The starting design was a 65-residue helical minibinder against a DUF3800 domain-containing protein from Saccharopolyspora.

Target: MFVHAYVDESYDLTIGVYILTASIVDLDDAEEIRCALRELHTGNGKLHWHKSNPEHRRRFSKCLSTLPVRHLIVIGRGRLMSSERARRKCMEALLPSLEDMGVNIVMFEARQRVNDRHDINMVDACRRRKLISRLSVIFAPRDHELLLWLPDVACGTVLAAERGEASYLEQLGDSTQLAGIEIR

Starting binder: SILSDFLENLKKLSIEQLEILLKILEKVEKEAKKDGDDKTQYIISIMIALVRDEIRMRRAKKKEE

In silico complex, binder last:
Amino acid sequence: MFVHAYVDESYDLTIGVYILTASIVDLDDAEEIRCALRELHTGNGKLHWHKSNPEHRRRFSKCLSTLPVRHLIVIGRGRLMSSERARRKCMEALLPSLEDMGVNIVMFEARQRVNDRHDINMVDACRRRKLISRLSVIFAPRDHELLLWLPDVACGTVLAAERGEASYLEQLGDSTQLAGIEIR
Amino acid sequence: SILSDFLENLKKLSIEQLEILLKILEKVEKEAKKDGDDKTQYIISIMIALVRDEIRMRRAKKKEE
Repeated sequence: MFVHAYVDESYDLTIGVYILTASIVDLDDAEEIRCALRELHTGNGKLHWHKSNPEHRRRFSKCLSTLPVRHLIVIGRGRLMSSERARRKCMEALLPSLEDMGVNIVMFEARQRVNDRHDINMVDACRRRKLISRLSVIFAPRDHELLLWLPDVACGTVLAAERGEASYLEQLGDSTQLAGIEIR
Repeated sequence: SILSDFLENLKKLSIEQLEILLKILEKVEKEAKKDGDDKTQYIISIMIALVRDEIRMRRAKKKEE
């Protein structure tokens, strides 16, 4: 069994929330998922939760709820003003959990060069601390990997719930597993 | 999958072999980019990322020693 995870972030520092989501895909299901996403993508232009209206968000949430995907969500809460510190704390919780679930490869959406270097340093630190040992971690641009849309939507549903609109997250039901951490 | 099989096989290589493989893959990526072969360029870029990550992982273990 070969399982990959695709990771995205979402946050709203004005309410003290940072979210890091891994969408976990069994490779036996990956092509079925890509086919569904290609059809959805063609009909809606670029798939991106942040830029979508409520009607599109409902369609995205419903589509995601029908796919054979599990989501592991780490929610960081605090008065912290740095998204990078929050990301590091959330990665420290997320990556060991993914390895324990048998994930082989974790793909993050590539960011700017400085941010990607920080991510690489954090992964190396996790390995030195033996929080992970065999997990492979790679980075790819959003427009190169359609499966990165999965955590974009899942993260979006969680942030919407944190802002008072829980219906999208509720649509995902038992496919989501949430863990909270405090960031000081 | 191609990437999972690739990962399993590259874990069997020595660090010296990984560095050679990386140079080969980088050359193939440049050629695919020059040819406008976006599909090949993407797959090779992921393979490069996996090899670089494996080299980093092995160097981190050596430094710990």

On binder helix 1, S4 met target F2 and H4, and L7 lay against target I105 and S136. On helix 3, Y42 reached target H144 and E145, while I46, A49 and L50 gathered around I138 on a target strand. Further along, binder D53 formed a salt bridge with target R127 and a hydrogen bond to the V137 backbone. Binder R56, M57 and E64 met target I120, R127 and K130, respectively.

All structures and effects on binding here were computed, not measured. Each mutant was made from the best binder so far, called the parent.

## Mutant 1

Upon L7Q, D53F and M57W, the complex was predicted to form far less readily. No reliable pose emerged. The mutations put a polar group against target I105, removed the charge paired with R127 and added bulk beside it, so any of them could have been responsible.

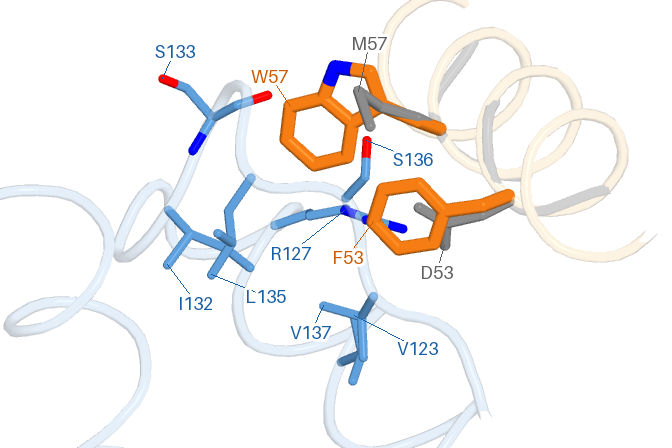
D53F and M57W laid onto the parent's pose near target R127 and V137, with old side chains gray, new ones orange and target residues blue. Throughout, dashed lines are the polar contacts of just the one model drawn; some don't hold up in repeat predictions, and the text doesn't count them.

## Mutant 2

K61E was predicted to be roughly neutral for binding. The lysine had only grazed target S133, and the glutamate found no lasting partner, which probably explains why reversing the charge mattered so little. K61 stayed.

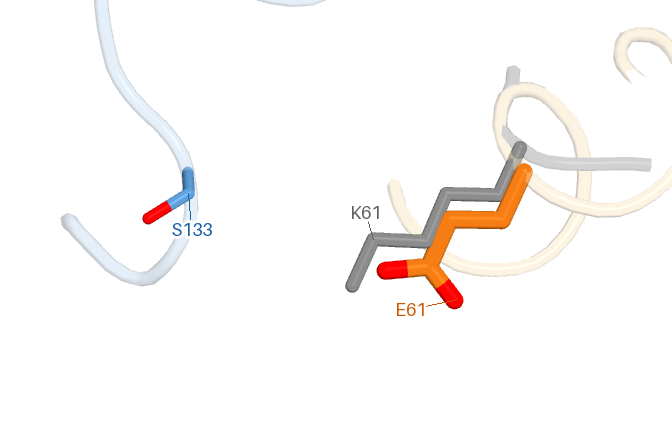
K61E with target S133.

## Mutant 3

A60I left predicted affinity much higher. Alanine had made no stable contact, whereas isoleucine packed against D124, R127 and R128 on a target helix. Charged side chains have nonpolar stems, and the larger hydrocarbon probably covered these. This mutant became the parent.

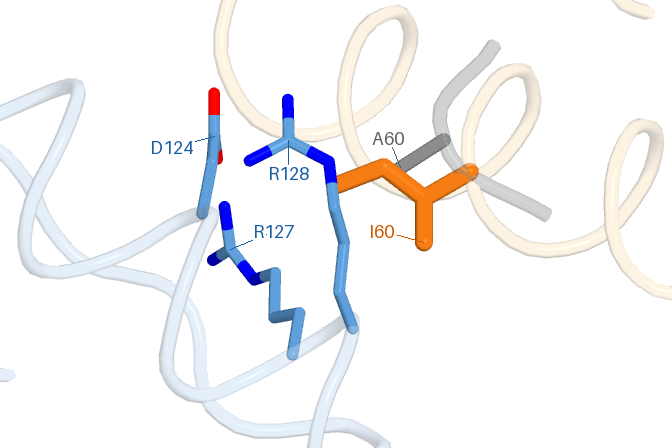
A60I with target D124, R127 and R128.

## Mutant 4

In the R56Q mutant, modelled recognition of the target was far poorer than in the parent. There, the arginine had rested on target I120 and formed a salt bridge with D124. Glutamine hydrogen-bonded to D124 but gave up the charge pairing and the I120 contact, and binder D53 lost its packing on target V137. Arginine's reach and charge apparently outweighed any repulsion from nearby target R127.

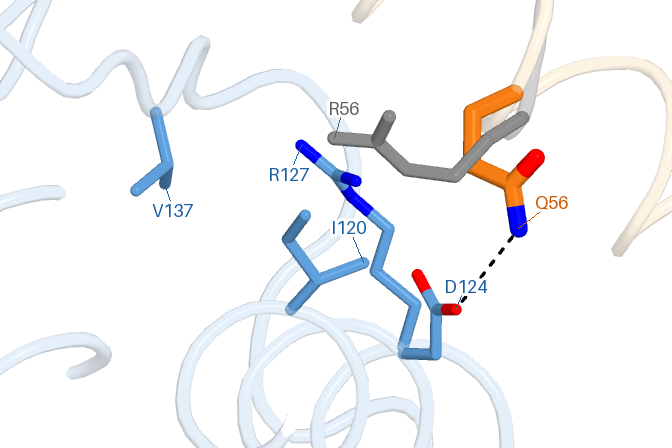
R56Q with target I120, D124, R127 and V137.

## Mutant 5

After K11L, the modelled interface was about as stable as before. Lysine had brushed target R134 and S136, and leucine merely brushed R134. A salt bridge appeared between binder E54 and target R134 without evident benefit, and the parent was kept.

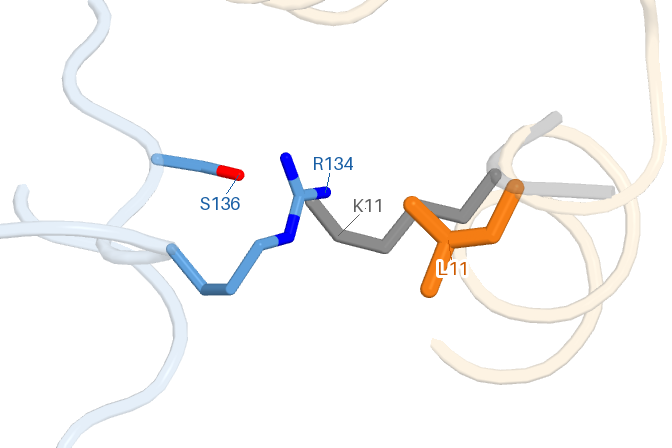
K11L with target R134 and S136.

## Mutant 6

Swapping in E8Q and E64Q gave a stronger predicted binder. Both glutamates had made only glancing contacts. Q8 now packed on target F2, and Q64 hydrogen-bonded to the backbone of target R128. A neutral amide may sit more comfortably against an aromatic ring and, unlike a carboxylate, can donate a hydrogen bond. Both mutations were carried forward, their separate contributions unknown.

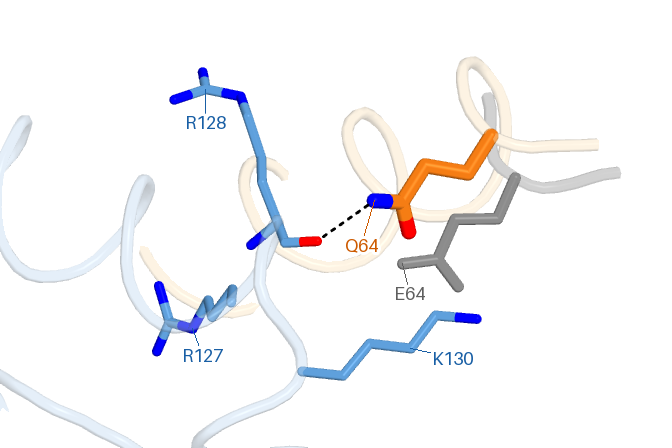
E64Q with target R127, R128 and K130.

## Mutant 7

Upon S4N, L7N and R56F, the complex was expected to form far less readily. The mutant could not be placed with confidence. Phenylalanine cannot form a salt bridge with target D124, consistent with the cost of R56Q, but the asparagines may also have disturbed packing on target F2 and I105.

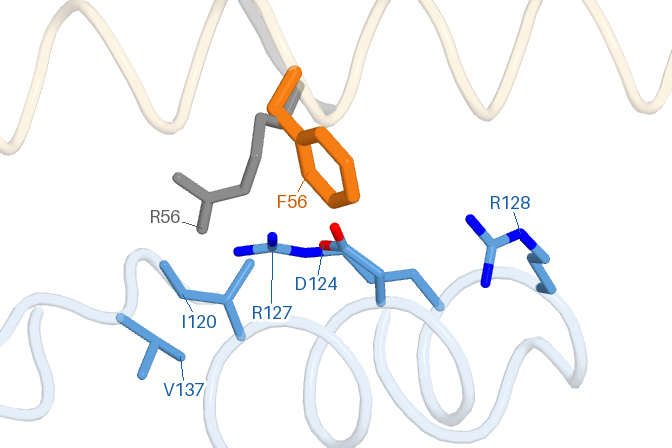
R56F laid onto the parent's pose near target I120, D124 and R127.

## Mutant 8

A49I with D53Y was computed to be highly unfavorable for binding. No dependable pose was found. Isoleucine may have crowded target I138, where alanine had fitted, while tyrosine removed the negative charge facing target R127.

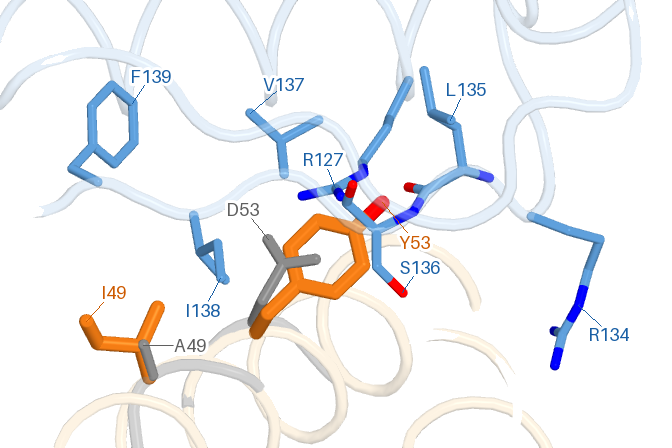
A49I and D53Y laid onto the parent's pose near target R127, V137 and I138.

## Mutant 9

Together, L7Y, Q8M and R56Q left predicted affinity much lower. Y7 packed on target F2, N104 and I105 and hydrogen-bonded to the N104 backbone, and M8 stayed against F2. Q56 again lacked the D124 salt bridge and the I120 contact. Since R56Q alone had been very costly, this result said little about the helix 1 mutations.

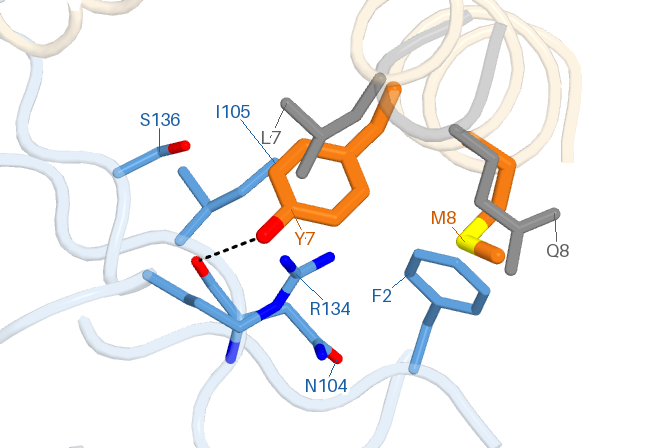
L7Y and Q8M with target F2, N104 and I105.

## Mutant 10

In the mutant carrying D53Y and Q64W, predicted recognition fell far below the parent's. The binder shifted, and Y53 met target N104, R134 and L135 instead of R127 and V137. W64 lost the hydrogen bond to the target R128 backbone, and binder S4, L7 and A49 slipped off target F2, I105 and I138. The new contacts apparently could not replace the old arrangement.

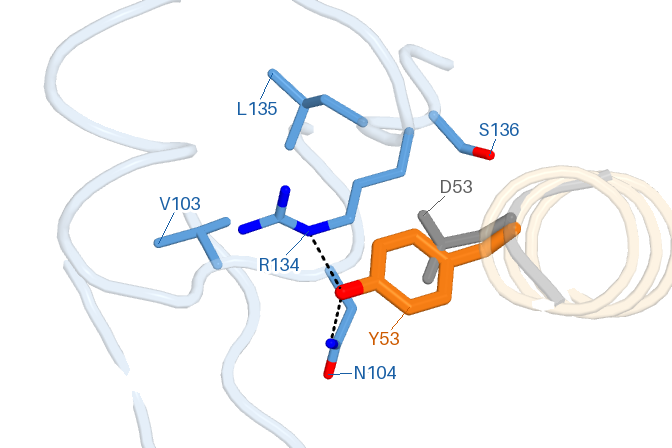
D53Y near target N104, R134 and L135, with the parent laid onto the new pose.

## Mutant 11

After Q8N and K11R, the interface was predicted to be about equally stable. The shorter N8 loosened its contact with target F2, while R11 hydrogen-bonded to target S136 and the R134 backbone but approached R134's positive charge. Gains and losses may have cancelled, and neither mutation was retained.

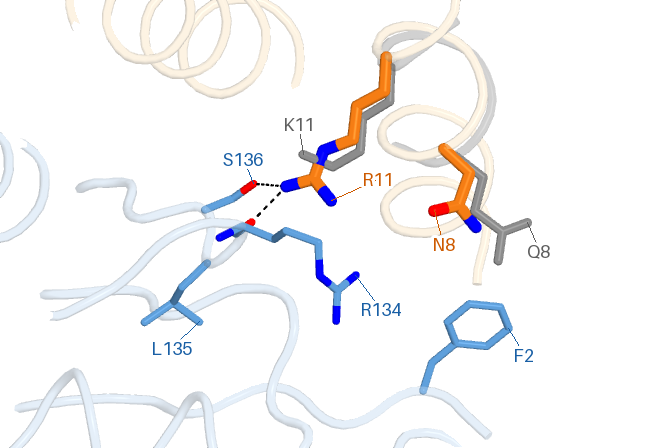
Q8N and K11R with target F2, R134 and S136.

## Mutant 12

With L50V and I60K swapped in, the design was a far weaker predicted binder. Valine lost leucine's packing on target I105 and I138. Lysine traded isoleucine's packing for a salt bridge with target D124, close to the like charge of R128, and the binder shifted. Lost nonpolar contact at either position could explain the result.

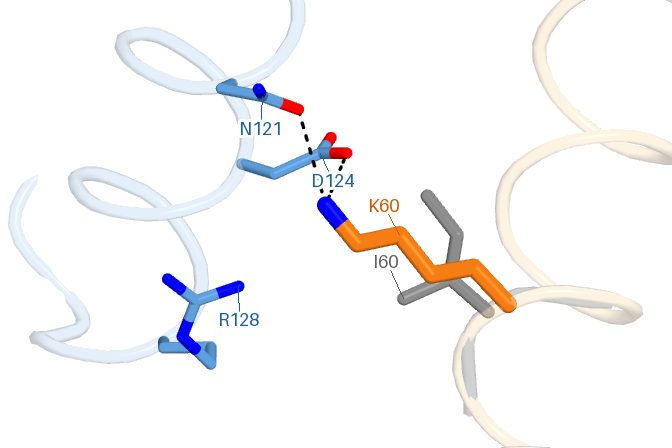
I60K near target D124 and R128, with the parent laid onto the new pose.

## Mutant 13

Upon L50M and D53G, the modelled complex formed far less readily. Its pose was too uncertain to interpret. Glycine removed the carboxylate that engaged target R127 and V137, and it tends to destabilize helices, though methionine might also have fitted poorly against target I105 and I138.

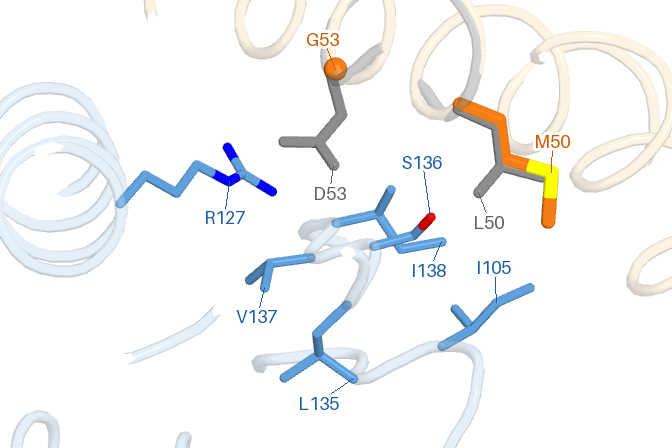
L50M and D53G laid onto the parent's pose near target I105, R127, V137 and I138.

## Mutant 14

The combination of K39A, I44A and I46A was predicted to be favorable for binding. Positions 39 and 44 had no persistent target contact before or after, and A46 only skimmed target I138, where isoleucine had packed. The contacts did not explain the gain, although alanine does favor helix formation. This mutant became the parent.

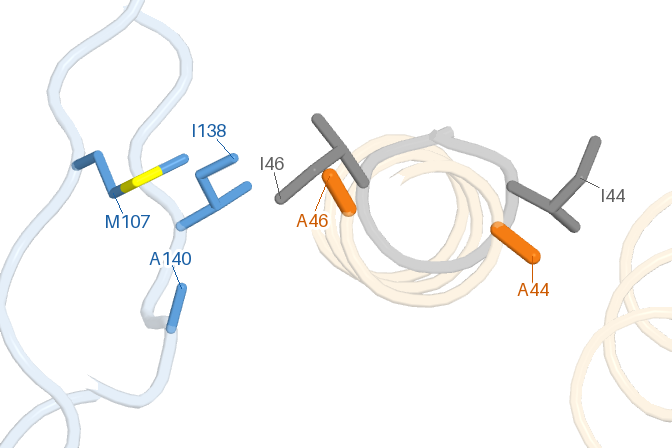
I44A and I46A with target M107, I138 and A140.

## Mutant 15

V28K, Q41E and S45M left expected affinity lower. Position 28 stayed clear of the target, E41 lost a faint contact with target H144, and M45 gained packing on target A140 and P141. These changes offered no clear cause.

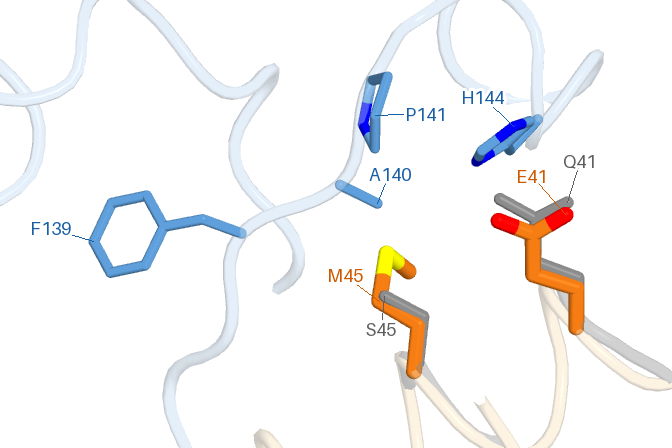
Q41E and S45M with target A140, P141 and H144.

## Mutant 16

In the mutant with D38E and Y42W, computed recognition was poorer than in the parent. Position 38 held no contact with either side chain. W42 kept tyrosine's packing on target H144 and added A140, so lost contact was not the evident problem.

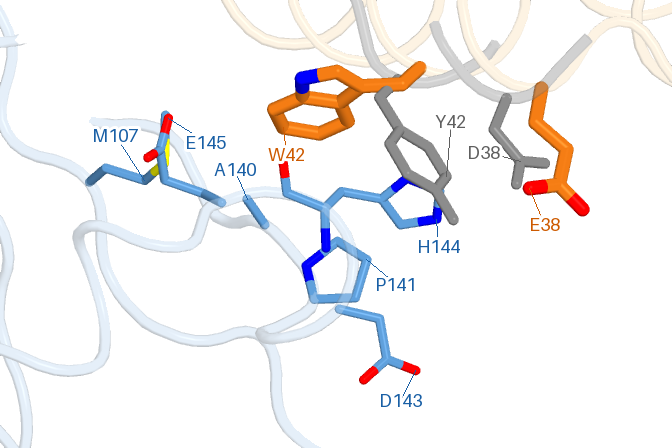
D38E and Y42W with target A140 and H144.

## Mutant 17

After Y42W alone, the modelled interface was less stable. Tryptophan packed on target M107, A140, P141 and H144 and hydrogen-bonded to the H144 backbone. Its wider contacts did not account for the decline, but this mutation probably sufficed to explain the previous result.

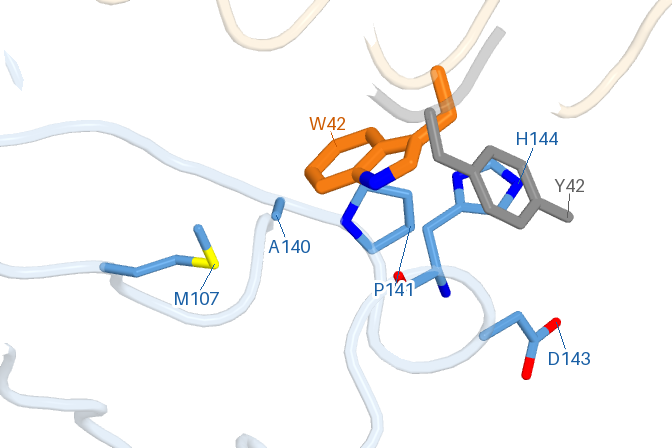
Y42W with target M107, A140, P141 and H144.

## Mutant 18

Swapping in L18T, Y42W and A49K produced a much weaker predicted binder. Position 18 remained away from the target, and W42 still engaged target H144. K49 packed on target I138 and F139 and hydrogen-bonded to the F139 backbone. The loss exceeded that of Y42W alone, perhaps because a long, charged side chain suited this nonpolar spot poorly, or because threonine weakened the binder's fold.

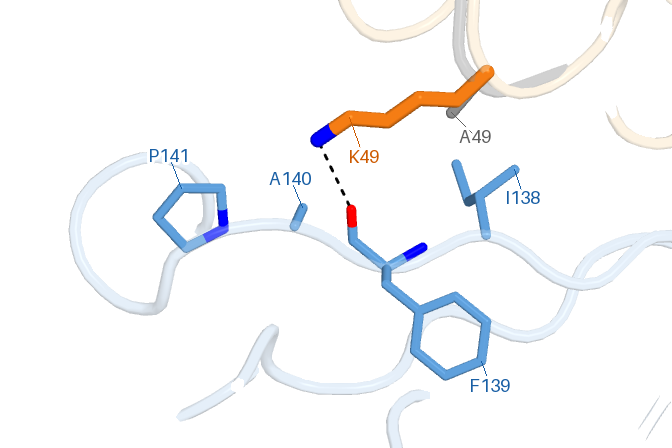
A49K with target I138 and F139.

## The resulting design

The best design was mutant 14, which carried E8Q, K39A, I44A, I46A, A60I and E64Q. It had a confidently modelled interface and was predicted to bind far better than the start.

Final binder: SILSDFLQNLKKLSIEQLEILLKILEKVEKEAKKDGDDATQYIASAMIALVRDEIRMRRIKKKQE

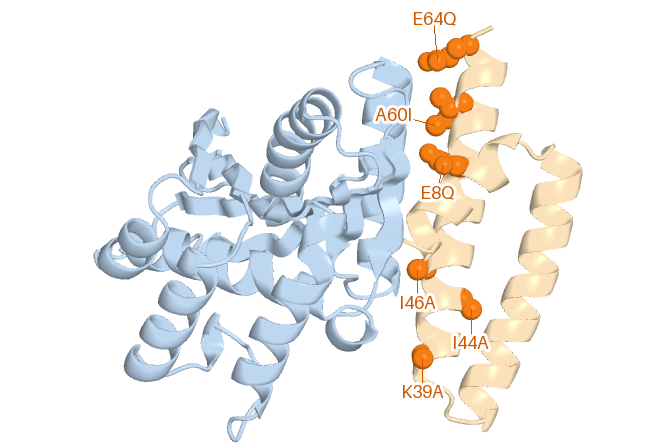
The final complex, with the target pale blue, the binder pale orange and side chains that differ from the start as orange spheres.

## What the target wants

The predictions most clearly favored two binder residues facing the target helix: a nonpolar isoleucine at 60, covering D124, R127 and R128, and an arginine at 56, reaching I120 and D124. They also supported aspartate at 53, facing target R127 and the V137 backbone. Every mutant that replaced it fared far worse, though each carried other mutations.

Over target I105 and I138, the favored design kept leucines at 7 and 50 and a small alanine at 49, again on evidence from combined mutations. Tyrosine at 42 was preferred to tryptophan against target H144. Glutamines at 8 and 64 were favored as a pair, and alanines at 39, 44 and 46 as a group, while positions 11 and 61 tolerated the changes tried.

The predictions argued against removing the charges at 53 and 56, giving up nonpolar packing at 50 and 60, or adding bulk at 42 and 49 merely to gain contacts.